Scientist: The target is a leucine-rich repeat domain-containing protein from Microscillaceae.

Target sequence: MTNLTALDLFENQLESIPPEIGKLTKLTNLDLGNNQITHIPSSLKGLTQLKLLNLFMNPISKEEIARVEAMFPHCIVVYE

Starting binder: RAVRDEGLSEEEYREFLAAAEDAEDGSFRIYVETREVDGRERRRLRAQLVKKNGEPGPSIMIASNVPDDQIDRLETAFRRNAISFLRRQ

Here is the predicted structure of the unmutated complex.
């Protein structure tokens, strides 16, 4: 479980992200594209190895994106 | 939905960042992979840096499952966001 390096939740109709994802501390890639996410829980700070976070096609405000980029300063955050 | 094979090693990521600092000279080559996962085809989008000498550089998975009609939009978003990210480094 905690050895996952990539997690694909693309197009899963998610409105919220389970905070337990923050326990997958080996993740380098997290794909949350094309969902209905508006907020990234702070528990995801545990993903200290995250290098790419795909938030493409989610209704996330510019303010929330800025907060997420600050949460992961060494991660490419993809959004639209 | 776990894709263990597609994670980045720390060394690969550091190589990607180092190569991307020359992004004006080495463009991203964006391409689609079709892979079978759990008996289903998945269209993955990857970005590969092209080094100044023209050789392929490190690559990164942008998305592990992309509908065909979203590929161009996602590629455009990635290029914009990658440039913004590199400027912050």
């Amino acid at each position: 479980m905690t050895n996952l390096t990539a997690l694909d939740l693309f197009e899963n109709q998610l409105e919220s992200i389970p905070p337990e994802i923050g326990k997958l501390t080996k993740l380098t890639n997290l794909d949350l594209g094309n969902n209905q996410i508006t907020h990234i829980p702070s528990s995801l700070k545990g993903l200290t190895q995250l290098k790419l976070l795909n938030l493409f096609m989610n209704p996330i405000s510019k303010e929330e994106i800025a907060r997420v980029e600050a949460m992961f300063p060494h991660c490419i955050v993809v959004y639209e | 939905r776990a894709v263990r094979d597609e994670g980045l090693s720390e060394e690969e990521y550091r190589e990607f960042l180092a190569a991307a600092e020359d992004a004006e000279d080495g463009s991203f080559r964006i391409y689609v992979e079709t892979r079978e996962v759990d008996g289903r085809e998945r269209r993955r989008l990857r970005a590969q840096l092209v080094k100044k000498n023209g050789e392929p550089g490190p690559s990164i998975m942008i998305a592990s499952n992309v509908p065909d009609d979203q590929i161009d939009r996602l590629e455009t978003a990635f290029r914009r966001n990658a440039i913004s990210f590199l400027r912050r480094q």

Colleague: All the complexes are models, so both the structures and the binding outcomes are computed rather than measured.

Scientist: The first variant makes Y13A and R88H. The binder's Tyr13, in helix 1, rests against target Lys51, and Arg88, in helix 2, forms a salt bridge with target Glu69. What happens?

Colleague: Predicted binding is weaker than for the starting design. Ala13 still touches Lys51, but His88 has no lasting contact, and binder Glu10 loses its salt bridge to Lys51. Losing two charge pairs probably hurts, though neither change is isolated.

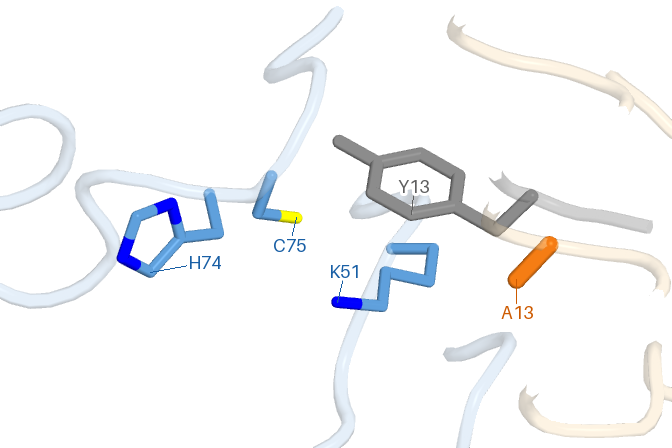
Y13A beside target Lys51, His74 and Cys75, with the old side chain gray, the new one orange and target residues blue. In every panel, a dashed line is a polar contact in that particular model; the discussion ignores those that don't recur across predictions.

Scientist: What about L8I with I71V? The binder's loop residue Leu8 grazes target Thr28 and Asn29, while Ile71 in helix 2 has no steady partner on the target.

Colleague: This variant is favored by the calculation and becomes the running best. Ile8 sits against Asn29, and its backbone hydrogen-bonds to Thr28 and Asn29. A side chain branched near the backbone may steady the loop, although Val71, still off the interface, could contribute.

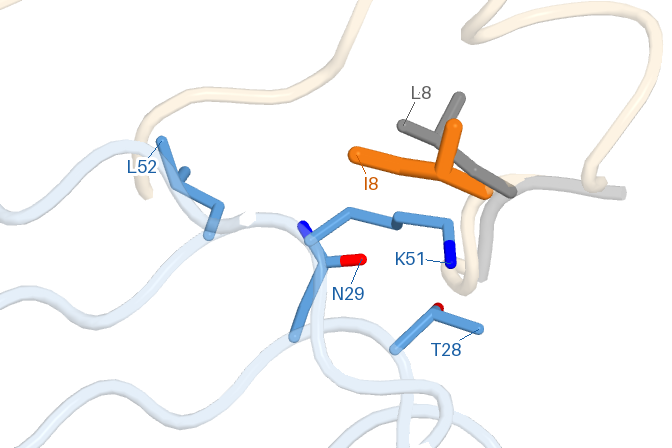
L8I near target Thr28, Asn29, Lys51 and Leu52.

Scientist: On that design, E6N and S64N alter two loops. Binder Glu6 brushes target Ala6 and Asn29, and Ser64 hydrogen-bonds to target Asp8.

Colleague: The prediction is about level, so neither is kept. Asn6 is as peripheral as the glutamate, and Asn64 only skims target Asp8 and Asp31, suggesting that the serine's hydrogen bond is dispensable.

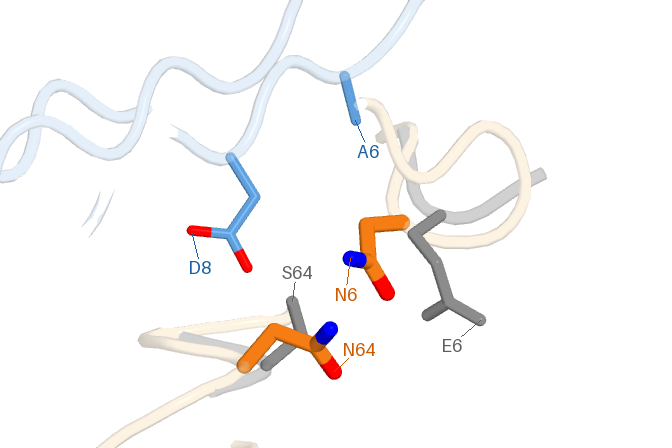
E6N and S64N with target Ala6 and Asp8.

Scientist: How do F78D and R88M fare? In the binder's helix 2, Phe78 lies against target Leu52, and Arg88 pairs with target Glu69.

Colleague: They bring a large predicted loss. The binder cannot be placed reliably, so its new contacts are unknown. Putting a charge against a hydrophobic patch and removing a salt bridge are both plausible causes.

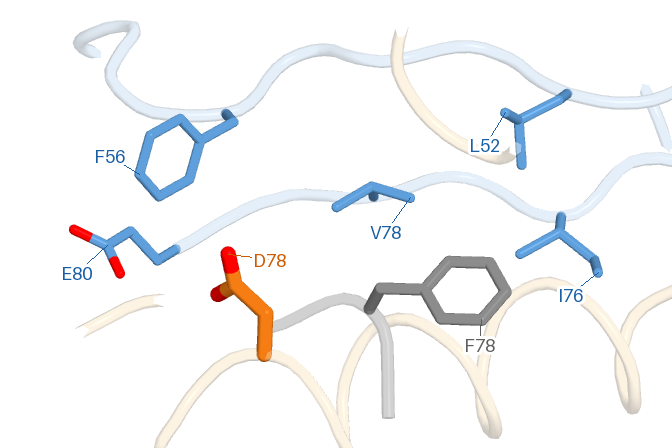
F78D, overlaid on the earlier design's pose, with target Leu52, Phe56, Ile76, Val78 and Glu80.

Scientist: P67R replaces a binder loop proline that leans on target Phe10. What is the result?

Colleague: It is expected to be a stronger binder and becomes the running best. Arg67 forms a salt bridge with target Glu11, a charge match that likely helps. Elsewhere, binder Arg42 pairs with target Asp8, and binder Val3 and Asp5 gain backbone hydrogen bonds to target Asp8 and Ala6, respectively.

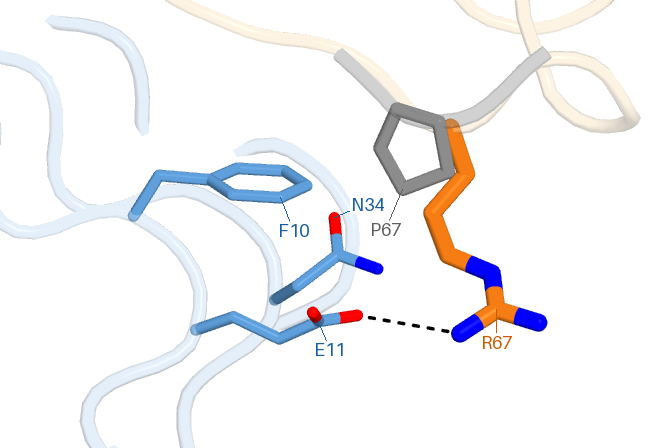
P67R beside target Phe10, Glu11 and Asn34.

Scientist: With Arg67 in place, what about R1T and A77Q? The binder's terminal Arg1 hydrogen-bonds to target Asn12, while Ala77 in helix 2 just reaches target Phe56, Val78, Tyr79 and Glu80.

Colleague: Predicted binding is essentially unchanged, and the running best stays. Thr1 makes only glancing contacts, while Gln77 settles against Phe56 and Glu80. The added packing may offset the loss of several hydrogen bonds.

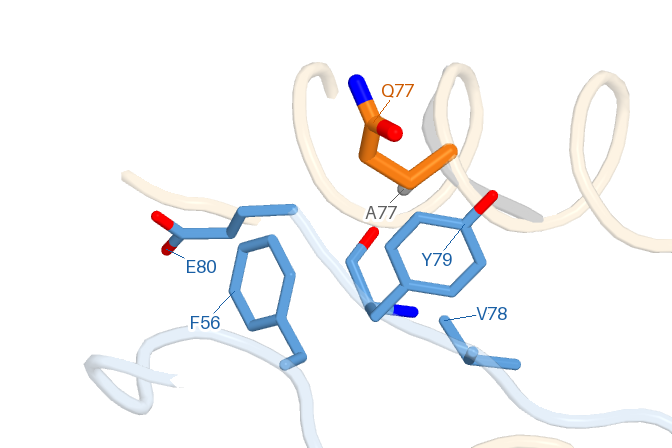
A77Q with target Phe56, Val78, Tyr79 and Glu80.

Scientist: Next are I8L and I60V. Binder Ile8 engages target Thr28 and Asn29, whereas Ile60 in strand 3 has no persistent target contact.

Colleague: The pair scores below the running best. Neither new residue holds on to the target, and binder Ile62 leaves target Leu52. That fits a preference for isoleucine at position 8, though I60V may share the blame.

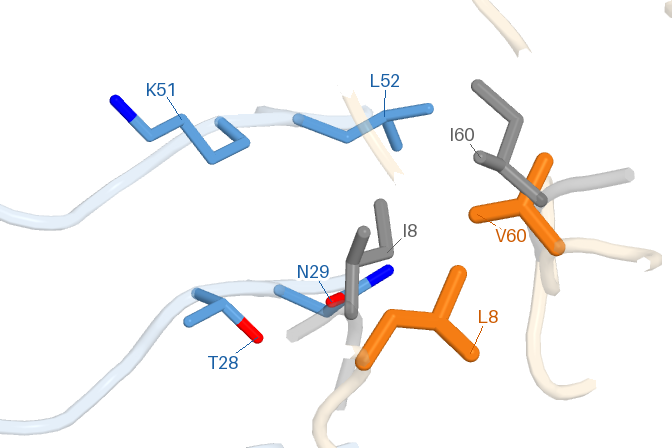
I8L and I60V near target Thr28, Asn29, Lys51 and Leu52.

Scientist: And F78I with N81F, both in helix 2? Binder Phe78 now touches target Ile76. Asn81 lies along target Val77, Val78 and Tyr79, hydrogen-bonding to the Tyr79 backbone.

Colleague: The calculation strongly disfavors them, and no trustworthy arrangement of the complex emerges. Phenylalanine cannot supply asparagine's side-chain hydrogen bond, and isoleucine may fit poorly where a ring sat, but either explanation is an inference.

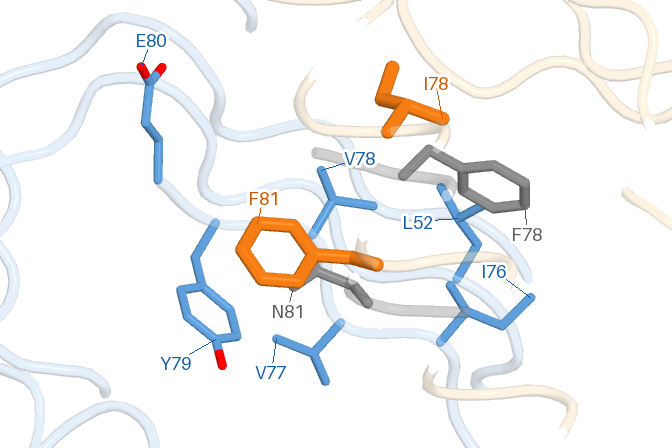
N81F and F78I with target Leu52, Ile76, Val77, Val78, Tyr79 and Glu80.

Scientist: Consider Q70M and F85W. The binder's loop residue Gln70 hydrogen-bonds to target Asn34 and touches target Phe56. Phe85, in helix 2, covers target His74, Cys75 and Ile76.

Colleague: This is expected to be a weaker binder. Met70 touches target Phe10, Asn34, Phe56 and Met57 but lacks the hydrogen bond, and Trp85 loses His74. Extra hydrophobic surface apparently fails to replace those interactions.

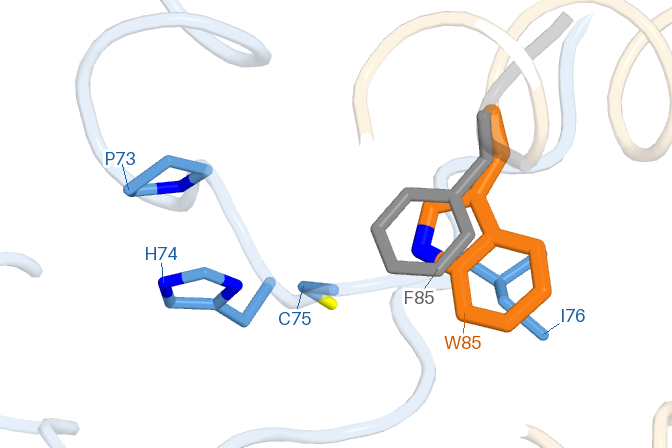
F85W beside target Pro73, His74, Cys75 and Ile76.

Scientist: What of R67K with F85Y? Binder Arg67 pairs with target Glu11, and Phe85 covers that same target patch.

Colleague: Together they give a predicted loss. Lys67 keeps the salt bridge and Tyr85 keeps the ring's partners, so the contacts don't explain it.

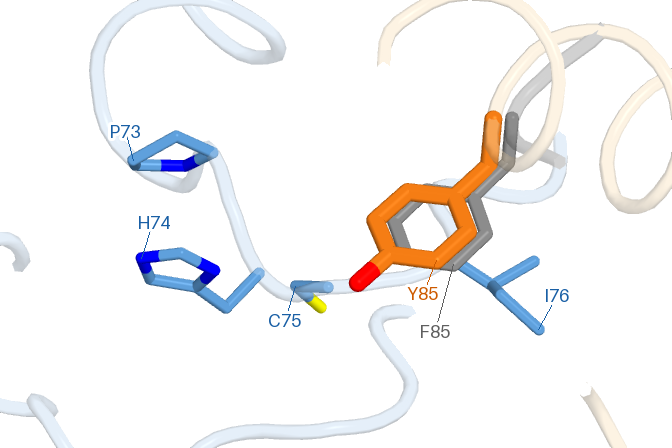
F85Y beside target Pro73, His74, Cys75 and Ile76.

Scientist: And R67F alone, again replacing the binder's partner for target Glu11?

Colleague: Predicted binding is weaker. Phe67 rests against Glu11 but cannot complement its charge, which suggests that the salt bridge is worth more than packing here.

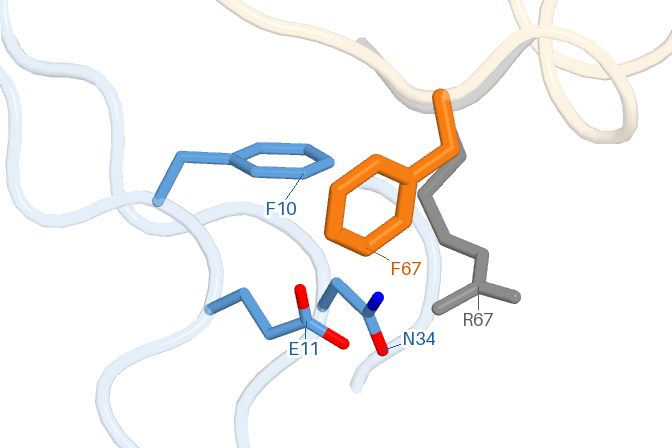
R67F near target Phe10, Glu11 and Asn34.

Scientist: Q89S changes the binder's C-terminal residue, which hydrogen-bonds to the backbone of target Pro73. How does it compare?

Colleague: It scores below the running best. Ser89 makes no stable contact, probably because it is too short to reach that backbone.

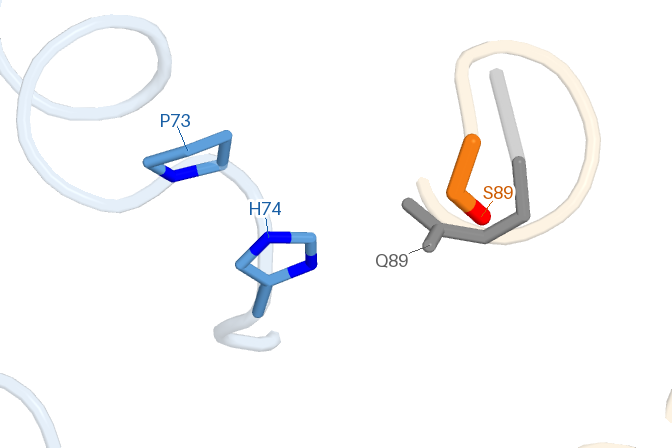
Q89S with target Pro73 and His74.

Scientist: What about A77I? That binder alanine makes only light contact with target Phe56, Val78, Tyr79 and Glu80.

Colleague: It is disfavored by the calculation. Ile77 presses against Phe56, Val78 and Glu80, but binder Phe78 loses target Ile76. Since glutamine seemed tolerated, isoleucine's branching near the helix backbone may matter more than its size.

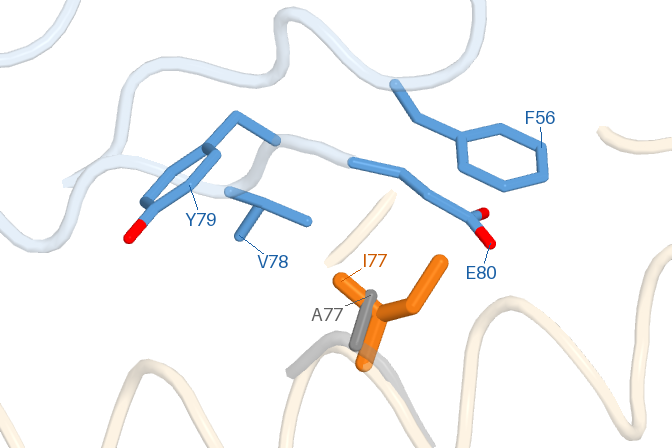
A77I with target Phe56, Val78, Tyr79 and Glu80.

Scientist: R88P replaces the arginine near the end of the binder's helix 2 that pairs with target Glu69.

Colleague: Predicted binding is far weaker. Pro88 has no lasting target contact, and binder Gln89 loses its hydrogen bond to target Pro73. Besides removing the charge, proline lacks a backbone amide hydrogen and may distort the helix end.

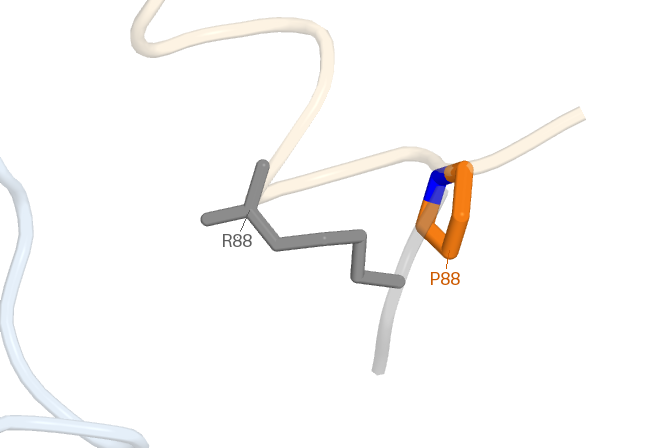
R88P, with the old binder overlaid on the new pose and no target residue near enough to draw.

Scientist: How about G7F? This binder loop glycine hydrogen-bonds through its backbone to target Thr5.

Colleague: That is a predicted loss. Phe7 lies against target Thr5 and Ala6, but the hydrogen bond disappears, as do backbone bonds from binder Val3 and Asp5. The loop may need glycine's flexibility to align with the target.

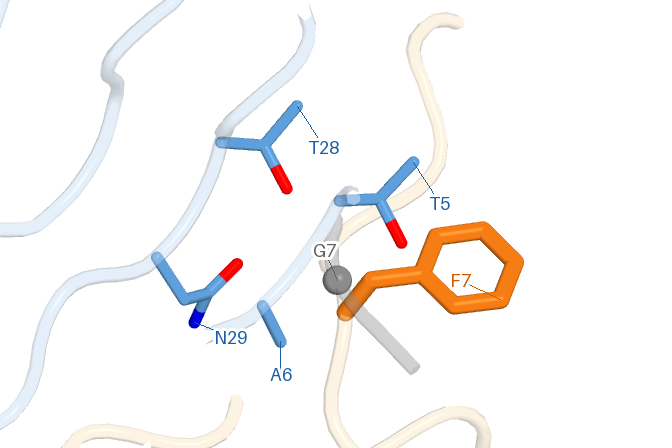
G7F near target Thr5, Ala6, Thr28 and Asn29.

Scientist: R42K and L49V both lie in the binder's strand 2. Arg42 forms a salt bridge with target Asp8, while Leu49 has no steady target contact. What happens?

Colleague: The predicted gain is large, and this becomes the running best. Lys42 only grazes Asp8, Val49 stays off the target, and binder Ile8 gains contact with target Lys51. Those contacts hardly explain so large a gain, and neither change can be credited alone.

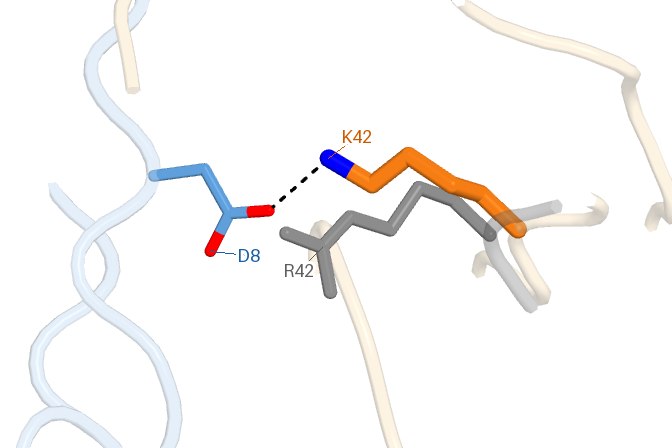
R42K beside target Asp8.

Scientist: Which design is best overall?

Colleague: The one carrying L8I, I71V, P67R, R42K and L49V, which is expected to be a far stronger binder than the starting design.

Its sequence: RAVRDEGISEEEYREFLAAAEDAEDGSFRIYVETREVDGREKRRLRAQVVKKNGEPGPSIMIASNVRDDQVDRLETAFRRNAISFLRRQ

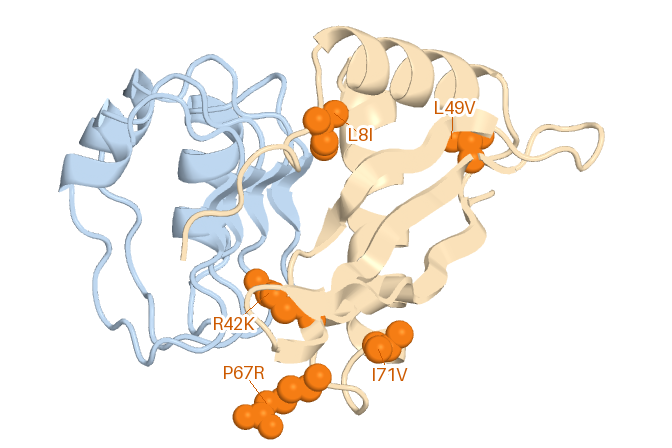
The whole final complex, with the target pale blue, the binder pale orange and side chains that differ from the start as orange spheres.

Scientist: So what does this target want from a binder?

Colleague: The predictions favor a helix that combines packing with polar anchors. Binder Phe78 and Phe85 cover the patch around target Ile76, Leu74 meets target Phe56, and the amides of Asn81 and Gln89 reach the target's backbone. Around them, binder Arg67, Arg73 and Arg88 pair with target Glu11, Glu80 and Glu69, respectively, and binder Gln70 hydrogen-bonds to target Asn34.

Near the binder's N-terminus, they favor flexible Gly7 and branched Ile8 for backbone hydrogen bonding, with Glu10 and Tyr13 against target Lys51. Binder Lys42 and Val49 are favored as a pair despite little direct contact.

The calculations argue against proline at binder position 88, phenylalanine at 7 or 67, isoleucine at 77 and serine at 89. Variants replacing Phe78, Asn81 or Phe85 are also disfavored, though each carries a second change. Added bulk tends not to pay when it costs a hydrogen bond or charge pair.